Q: A tryptophan lies among tyrosines on the strands of this site. The target is a bacterial M23 family metallopeptidase: QLHTGQDIANSCGSPIYAAHAGTVIYAGWYSDLGNYIQIREDDGTVTGYGHIIDGGILVSIGQHVGPGQNIAKIGSTGGSTGCHLHFQVWVNGSLTDPVPFMRDRGVTLGS

The starting binder is a 91-residue minibinder: DKENRRKIRKALKILRKALKKGKTKFPKKDVDTVADTMEQMRAVFASDEEILEMTKENSPIISRFGRGEKLKSEEDVKKLINYLEVYLKKA

Predicted structure:
């Protein structure tokens, strides 16, 4: 895969929620991830949300979001072959397995 | 960081070569290389307010580039070069 992350299958249009409180540092197109959001969290962690449906980015660069805030809608944009969320976690600039991150913070990714 | 500087310089080489040739559309391989570099550098410098403001200012160009679309002018290529040059100075 071009990018390390976790794919979470769900219907197109299904809501995507912010994993934690943070600041949106990117919202726009990103190559094979299609419509994409990056959020900076207070501890230096960055989360990424890919394949968002066209028109489905609900936030803007610089915006503050709270945990569980609806930030986007699932899609299949970019290099996706079906409706799902591609979720990424960056720790100190390095892609990291998102599953332990979400478990340790009590945040449930989609179904 | 030496690896971060290497990645930024590679992305800059792609953009500078295109500017020299007057090209504003990029093959997918080059789009992927430059876009991946920008994504990673945003994560590395996630708390840098200058970077955040430049990302906000340049986001339409960054997004258009990431789609593989022809940029509107050579000036847009120059703006992407400047964006990456700021990262290089900080790396």
């Amino acid at each position: 895969q071009l990018h390390t992350g976790q794919d979470i299958a769900n219907s197109c249009g299904s809501p995507i929620y912010a994993a934690h409180a943070g600041t949106v540092i990117y919202a726009g197109w990103y190559s094979d991830l299609g419509n994409y959001i990056q959020i900076r969290e207070d501890d230096g962690t960055v989360t990424g949300y890919g394949h968002i449906i066209d028109g489905g980015i609900l936030v803007s660069i610089g915006q503050h979001v709270g945990p569980g805030q609806n930030i986007a809608k699932i899609g299949s944009t970019g290099g996706s072959t079906g409706c799902h969320l591609h979720f990424q976690v960056w720790v100190n600039g390095s892609l990291t397995d998102p599953v332990p991150f979400m478990r340790d913070r009590g945040v449930t990714l989609g179904s | 960081d030496k690896e971060n500087r290497r990645k930024i310089r590679k992305a800059l080489k792609i953009l500078r070569k295109a500017l020299k040739k007057g090209k504003t559309k990029f093959p997918k391989k080059d789009v992927d290389t430059v876009a991946d570099t920008m994504e990673q550098m945003r994560a590395v410098f996630a708390s840098d307010e200058e970077i955040l403001e430049m990302t906000k200012e340049n986001s339409p160009i960054i997004s258009r580039f990431g789609r593989g679309e022809k940029l509107k002018s050579e000036e847009d290529v120059k703006k992407l070069i400047n964006y990456l040059e700021v990262y290089l100075k900080k790396a």

How do they meet?

A: That tryptophan is the target's W90. The binder's second helix lies across it and the target's Y26, Y30 and Y36, a loop reaches the target's R40, and the third helix touches the target's I25, W29 and I61. All structures and binding effects here are computed predictions, with no experimental measurements behind them. Each variant is compared with the template, the best design so far.

Q: True or false: the variant with A35→V, R42→K, L52→K and S63→Y binds less tightly than the template.

A: True, predicted binding is far weaker. The binder shifts position. K42 loses arginine's contacts with the target's Y26 and Q38, Y63 lets go of the target's W29, and K52 leaves the target's I25. Any of these losses could contribute.

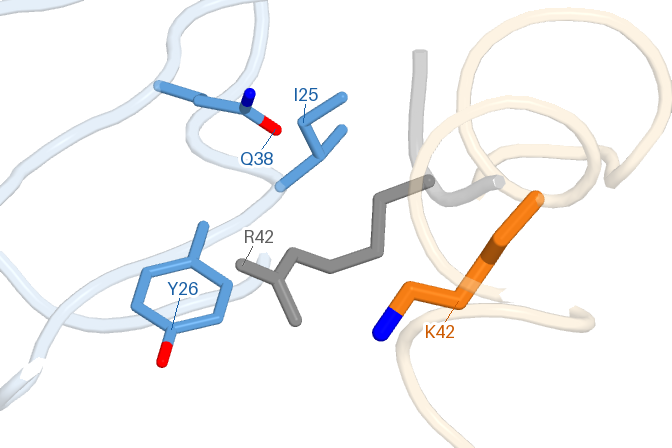
R42→K near the target's I25, Y26 and Q38, with the old side chain gray, the new one orange and target residues blue. Only one of the repeated predictions is pictured each time, with dashes for its possible hydrogen bonds; the discussion ignores those that don't recur across predictions.

Q: What happens to affinity when E39→M and A46→S are introduced?

A: Predicted affinity rises, and this becomes the template. M39 gives up glutamate's hydrogen bonds to the target's Y30 and Y36 but still packs against both and W90, now adding Y26 and Q38. A flexible, nonpolar chain plausibly suits these rings better than a charge. S46 stays against the target's R40, and its share cannot be separated.

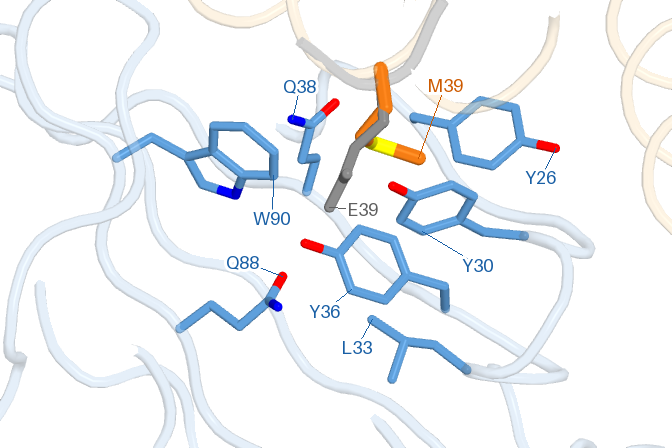
E39→M among the target's Y26, Y30, Y36, Q38 and W90.

Q: Do D32→A, S47→G, K56→E and G66→Q make it bind better?

A: No, predicted binding stays about the same, so the template is unchanged. Q66 adds hydrogen bonds to the target's Y26 and W29 backbone, but A32 loses the one to the target's S31, and G47 hardly reaches the target's R40. Gains and losses may cancel.

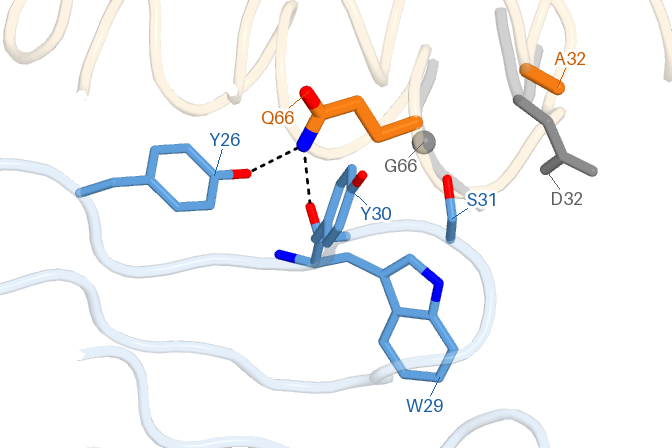
G66→Q and D32→A with the target's Y26, W29, Y30 and S31.

Q: Do A43→Y and L52→T help or hurt?

A: They hurt in the prediction. Y43 keeps alanine's contacts with the target's V46 and W90 and adds backbone hydrogen bonds, yet M39 loses the target's Y26 and Y36. The large ring may displace its neighbors, while the shorter T52 only grazes the target's I25.

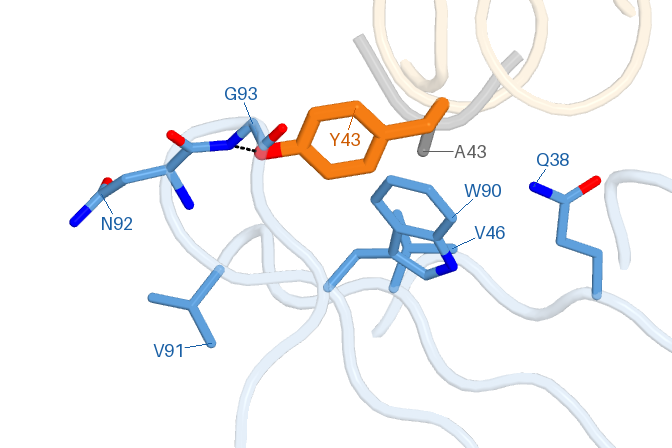
A43→Y beside the target's V46, W90, N92 and G93.

Q: Sort A35→V with Q40→H: stronger binder, weaker binder or no change.

A: Weaker binder, as modelled. H40 hydrogen-bonds to the target's W90 but drops glutamine's bond to the G93 backbone. V35 still touches the target's Y30, while the binder's D36 loses its bond there and M39 loses the target's Y26 and Q38. The new contacts apparently don't compensate.

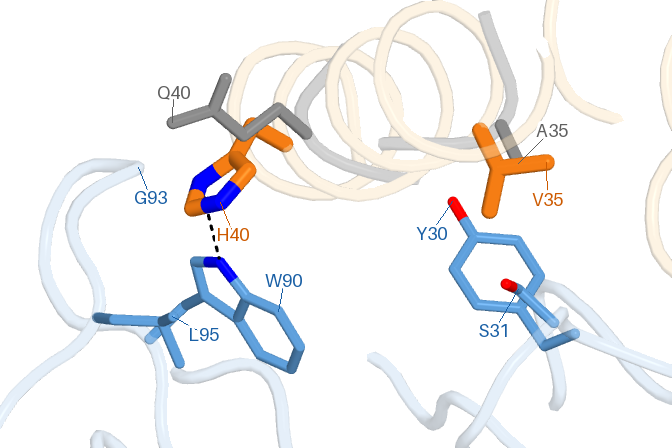
Q40→H and A35→V with the target's Y30, S31, W90, G93 and L95.

Q: True or false: A35→S, D36→G, L52→A and I62→E loosen binding.

A: True, it is predicted to bind less tightly. G36 cannot make aspartate's hydrogen bond to the target's Y30, and A52 no longer reaches the target's I25. S35 and E62 keep their partners, though E62 brings a charge against the target's Y26.

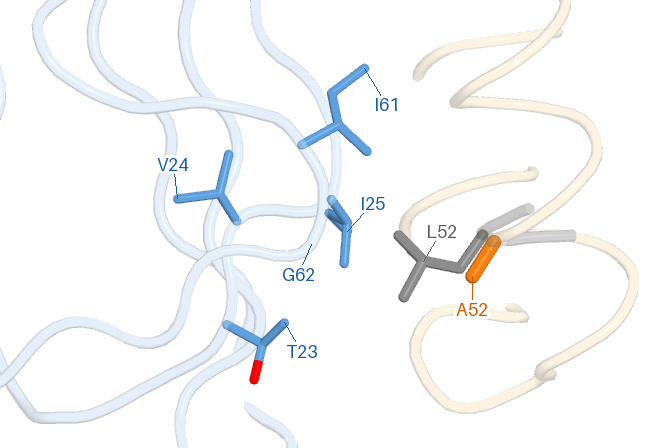
L52→A near the target's I25, I61 and G62.

Q: What happens to affinity with L52→Y and K56→E?

A: Computed affinity falls sharply. The binder moves, Y52 loses the target's I25, E56 loses the target's I61, and M39 comes off the target's W90. Since K56→E appeared earlier in a neutral variant, the bulky tyrosine is the likelier cause.

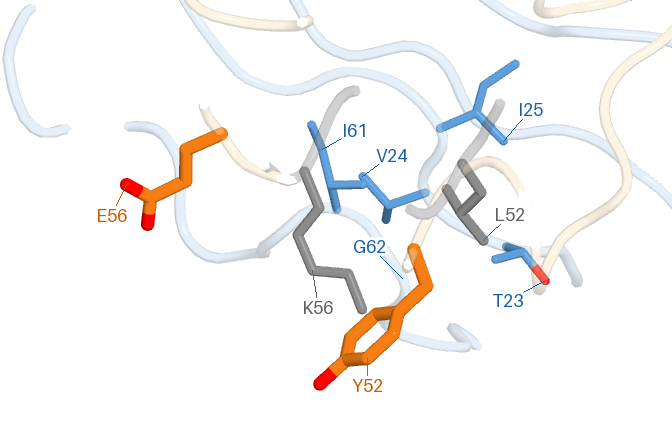
L52→Y and K56→E facing the target's I25, I61 and G62.

Q: Do A35→N, R42→F, S47→F and Y87→L improve binding?

A: Yes, predicted binding goes up, and all four enter the template. N35 stays against the target's Y30 and adds a hydrogen bond to the S31 backbone. F42 gives up arginine's bond to the target's Q38 but keeps Y26, now ring against ring. F47 covers the target's G44 as well as R40, whose flat charged group can suit an aromatic partner. Position 87 makes no lasting contact either way. No single mutation can take the credit.

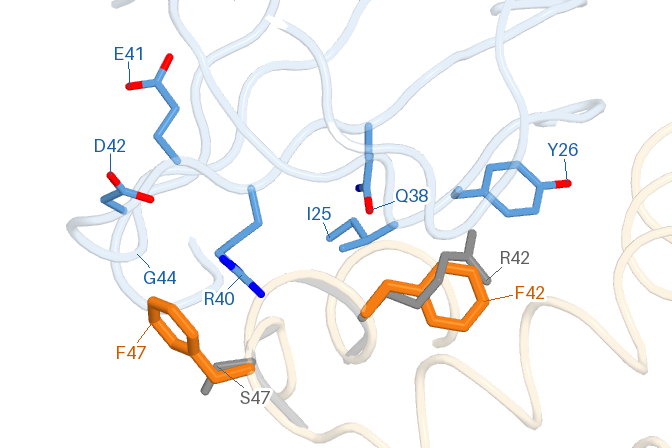
R42→F and S47→F with the target's Y26, Q38, R40 and G44.

Q: Do E49→K and N82→K help or hurt?

A: Neither, by prediction, so they are left out. Both add positive charge at positions that have no stable contact with the target before or after.

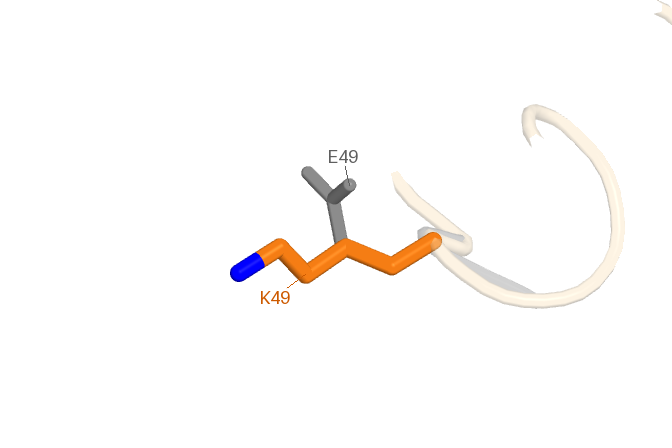
E49→K, with no target residue close enough to draw.

Q: Which bin for D32→V, S46→A, F47→Y and L52→F: stronger, weaker or unchanged?

A: Weaker, in the model. V32 loses the hydrogen bond to the target's S31, and the binder's S63 loses the target's Y26 and W29. Yet Y47 adds bonds to the backbone of the target's E41 and G44, and F52 keeps leucine's partners, so the contacts only partly explain the drop.

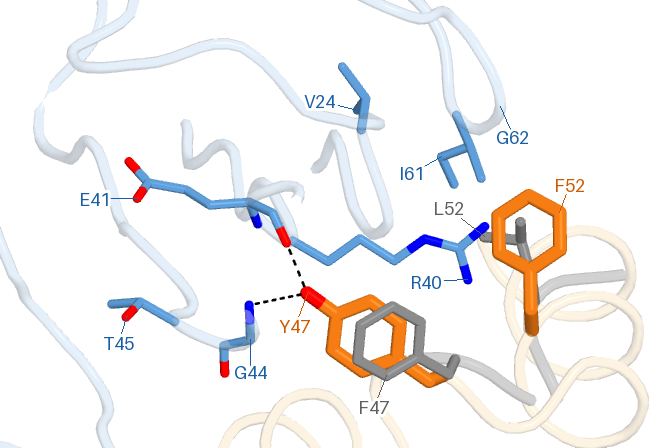
F47→Y and L52→F with the target's R40, E41, G44, I61 and G62.

Q: True or false: the variant with P60→G and N82→K binds less tightly.

A: False; predicted binding is roughly equal, and the template stays. Glycine allows more backbone freedom than proline, but neither position engages the target.

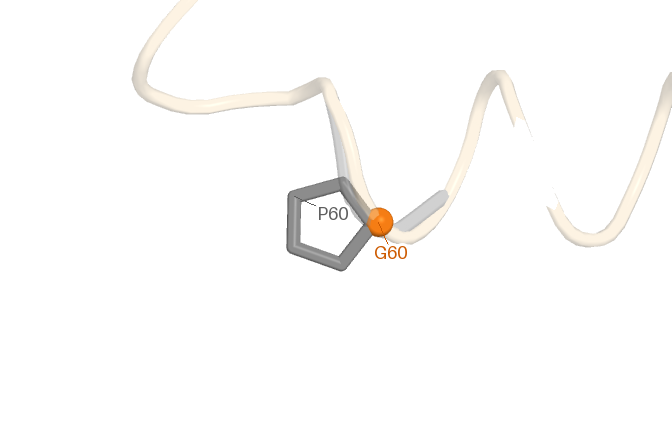
P60→G, with no target residue in drawing range.

Q: How does affinity respond to D32→L, D36→E, L52→E and R67→H?

A: It is expected to fall. L32 loses the hydrogen bond to the target's S31, and E36, though still acidic, loses those to the target's H3 and Y30, suggesting that length matters. E52 gives up leucine's packing on the target's nonpolar I25 and I61. H67 stays on the target's W29.

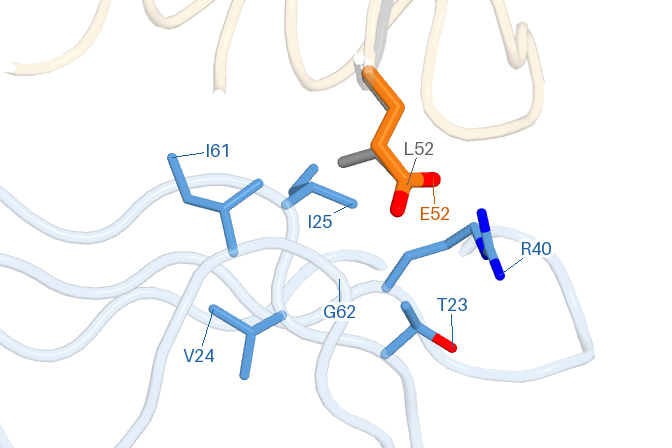
L52→E near the target's I25, R40 and I61.

Q: Do N58→L and E75→K make it bind better?

A: No, modelled binding stays about the same, and neither is kept. The new nonpolar side chain and the reversed charge find no steady partner on the target, and the old residues had none.

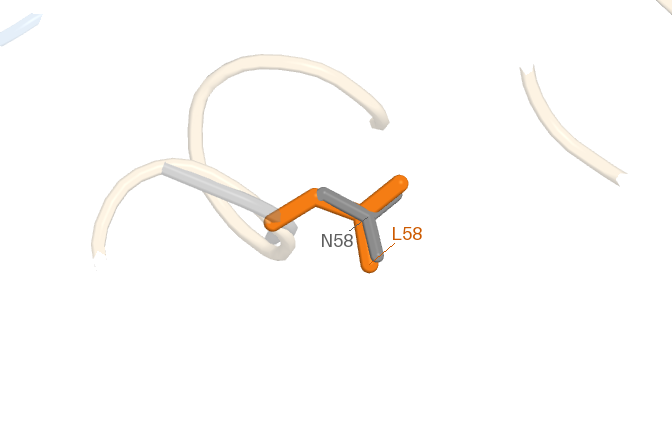
N58→L, with no target residue near enough to show.

Q: Do M39→S, L52→T, K56→Y and G66→E help or hurt?

A: They hurt badly in the prediction, which finds no reliable binding arrangement. New contacts therefore can't be read. The template's M39 spans the target's aromatic cluster and its L52 rests on the target's I25 and I61, so shrinking both probably removes important packing.

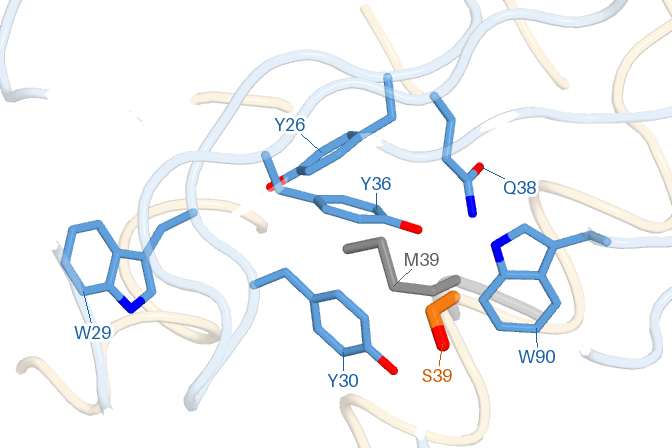
M39→S, laid onto the template's pose, with the target's Y26, Y30, Y36 and W90.

Q: Sort M39→A with I62→L: stronger, weaker or no change.

A: Much weaker, as computed. A39 still touches the target's Y30 and W90 but loses Y26 and Y36, whereas L62 keeps isoleucine's contact with the target's Y26. That points to methionine's lost reach, though it isn't tested alone.

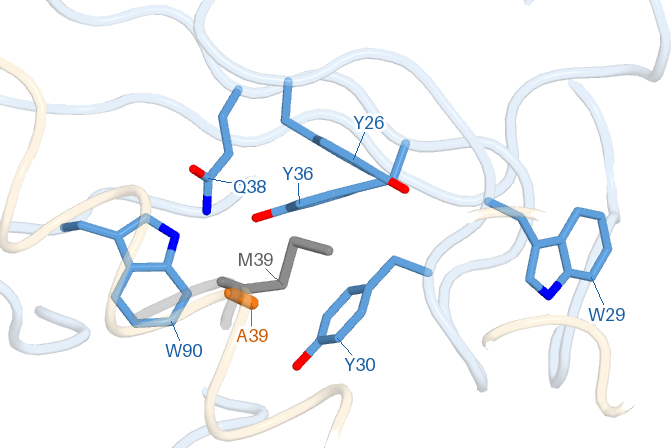
M39→A among the target's Y26, Y30, Y36 and W90.

Q: True or false: N35→W, D36→S, F42→M and L52→Q weaken binding.

A: True, by a large predicted margin, and the binder can't be placed with confidence. The replaced residues supplied hydrogen bonds to the target's H3, Y30 and S31 and packing on its Y26, I25 and I61. Which change matters most is unclear.

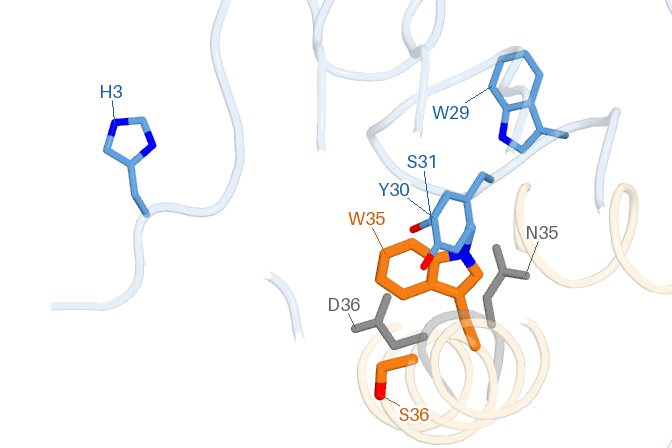
N35→W and D36→S near the target's H3, Y30 and S31.

Q: What happens to affinity with K28→E, Q40→K, L52→K and K56→D?

A: Predicted affinity drops steeply, leaving no dependable model of the complex. E28 replaces the salt-bridge partner of the target's D32 with a like charge. K52 puts a charge where leucine met the target's isoleucines, and Q40's contacts with the target's W90 and G93 are also at risk.

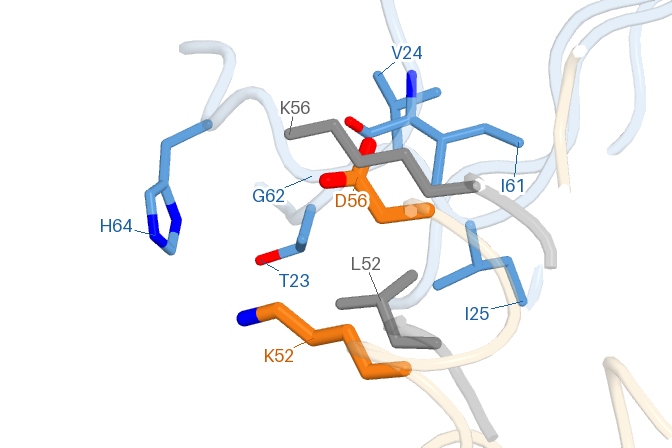
L52→K and K56→D near the target's I25, I61 and G62.

Q: Do M39→S, F47→Y, G66→H and R67→M give better binding?

A: No, it is predicted to bind far worse, with no trustworthy placement. The binder's L52 is intact here, which strengthens the suspicion that serine is too small and polar for the target's aromatic cluster. The other three mutations may contribute.

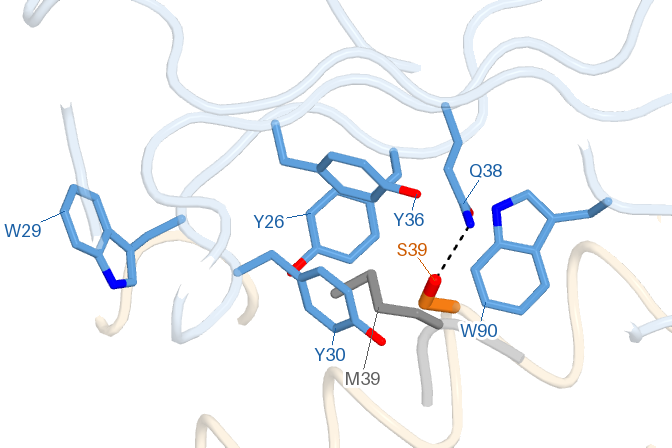
M39→S with the target's Y26, Y30, Y36, Q38 and W90.

Q: Do N35→F, M39→F, I62→L and S63→E help or hurt?

A: They hurt, as modelled. F39 reaches the same rings as methionine but loses the backbone hydrogen bond to the target's Q38. F35 drops the bond to the target's S31, and E63 the one to the target's Y26, which L62 still touches. Packing alone may not replace these polar contacts.

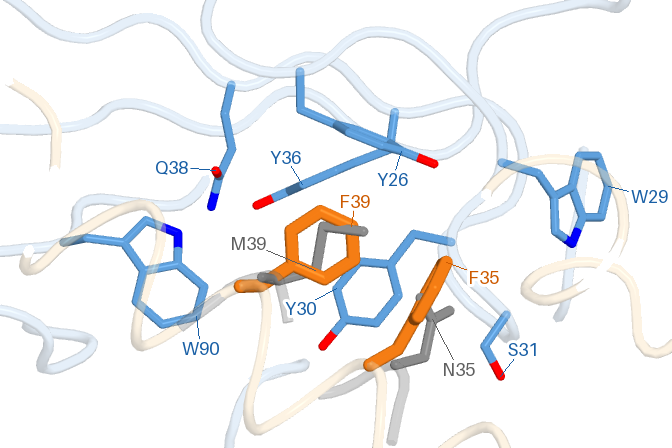
M39→F and N35→F with the target's Y26, Y30, S31, Y36 and W90.

Q: Which design comes out best?

A: The one carrying A35→N, E39→M, R42→F, A46→S, S47→F and Y87→L. It is predicted to bind better than the start, with a confidently modelled interface.

Its sequence is: DKENRRKIRKALKILRKALKKGKTKFPKKDVDTVNDTMMQMFAVFSFDEEILEMTKENSPIISRFGRGEKLKSEEDVKKLINYLEVLLKKA

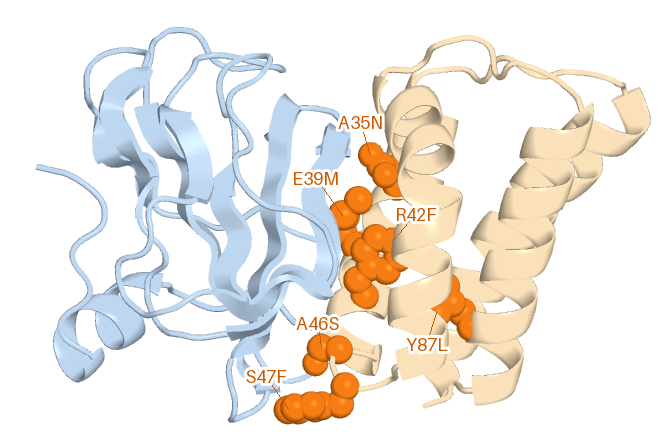
The whole final complex, target pale blue and binder pale orange, with side chains that differ from the start as orange spheres.

Q: What does this target want from a binder?

A: The predictions favor a long, flexible, nonpolar side chain at binder position 39, with methionine spanning the target's Y26, Y30, Y36 and W90. They also favor leucine at 52 against the target's I25 and I61, phenylalanines at 42 and 47 against its Y26 and R40, and a small residue at 43.

Around that packing, the favored design uses the binder's N35, D36, Q40 and S63 for hydrogen bonds and its K28 to pair with the target's D32. Avoid shrinking position 39, replacing L52 with something smaller, charged or aromatic, or giving up the short aspartate at 36. Mutations away from the interface make little predicted difference. Because every variant combines mutations, these preferences for individual positions remain inferences.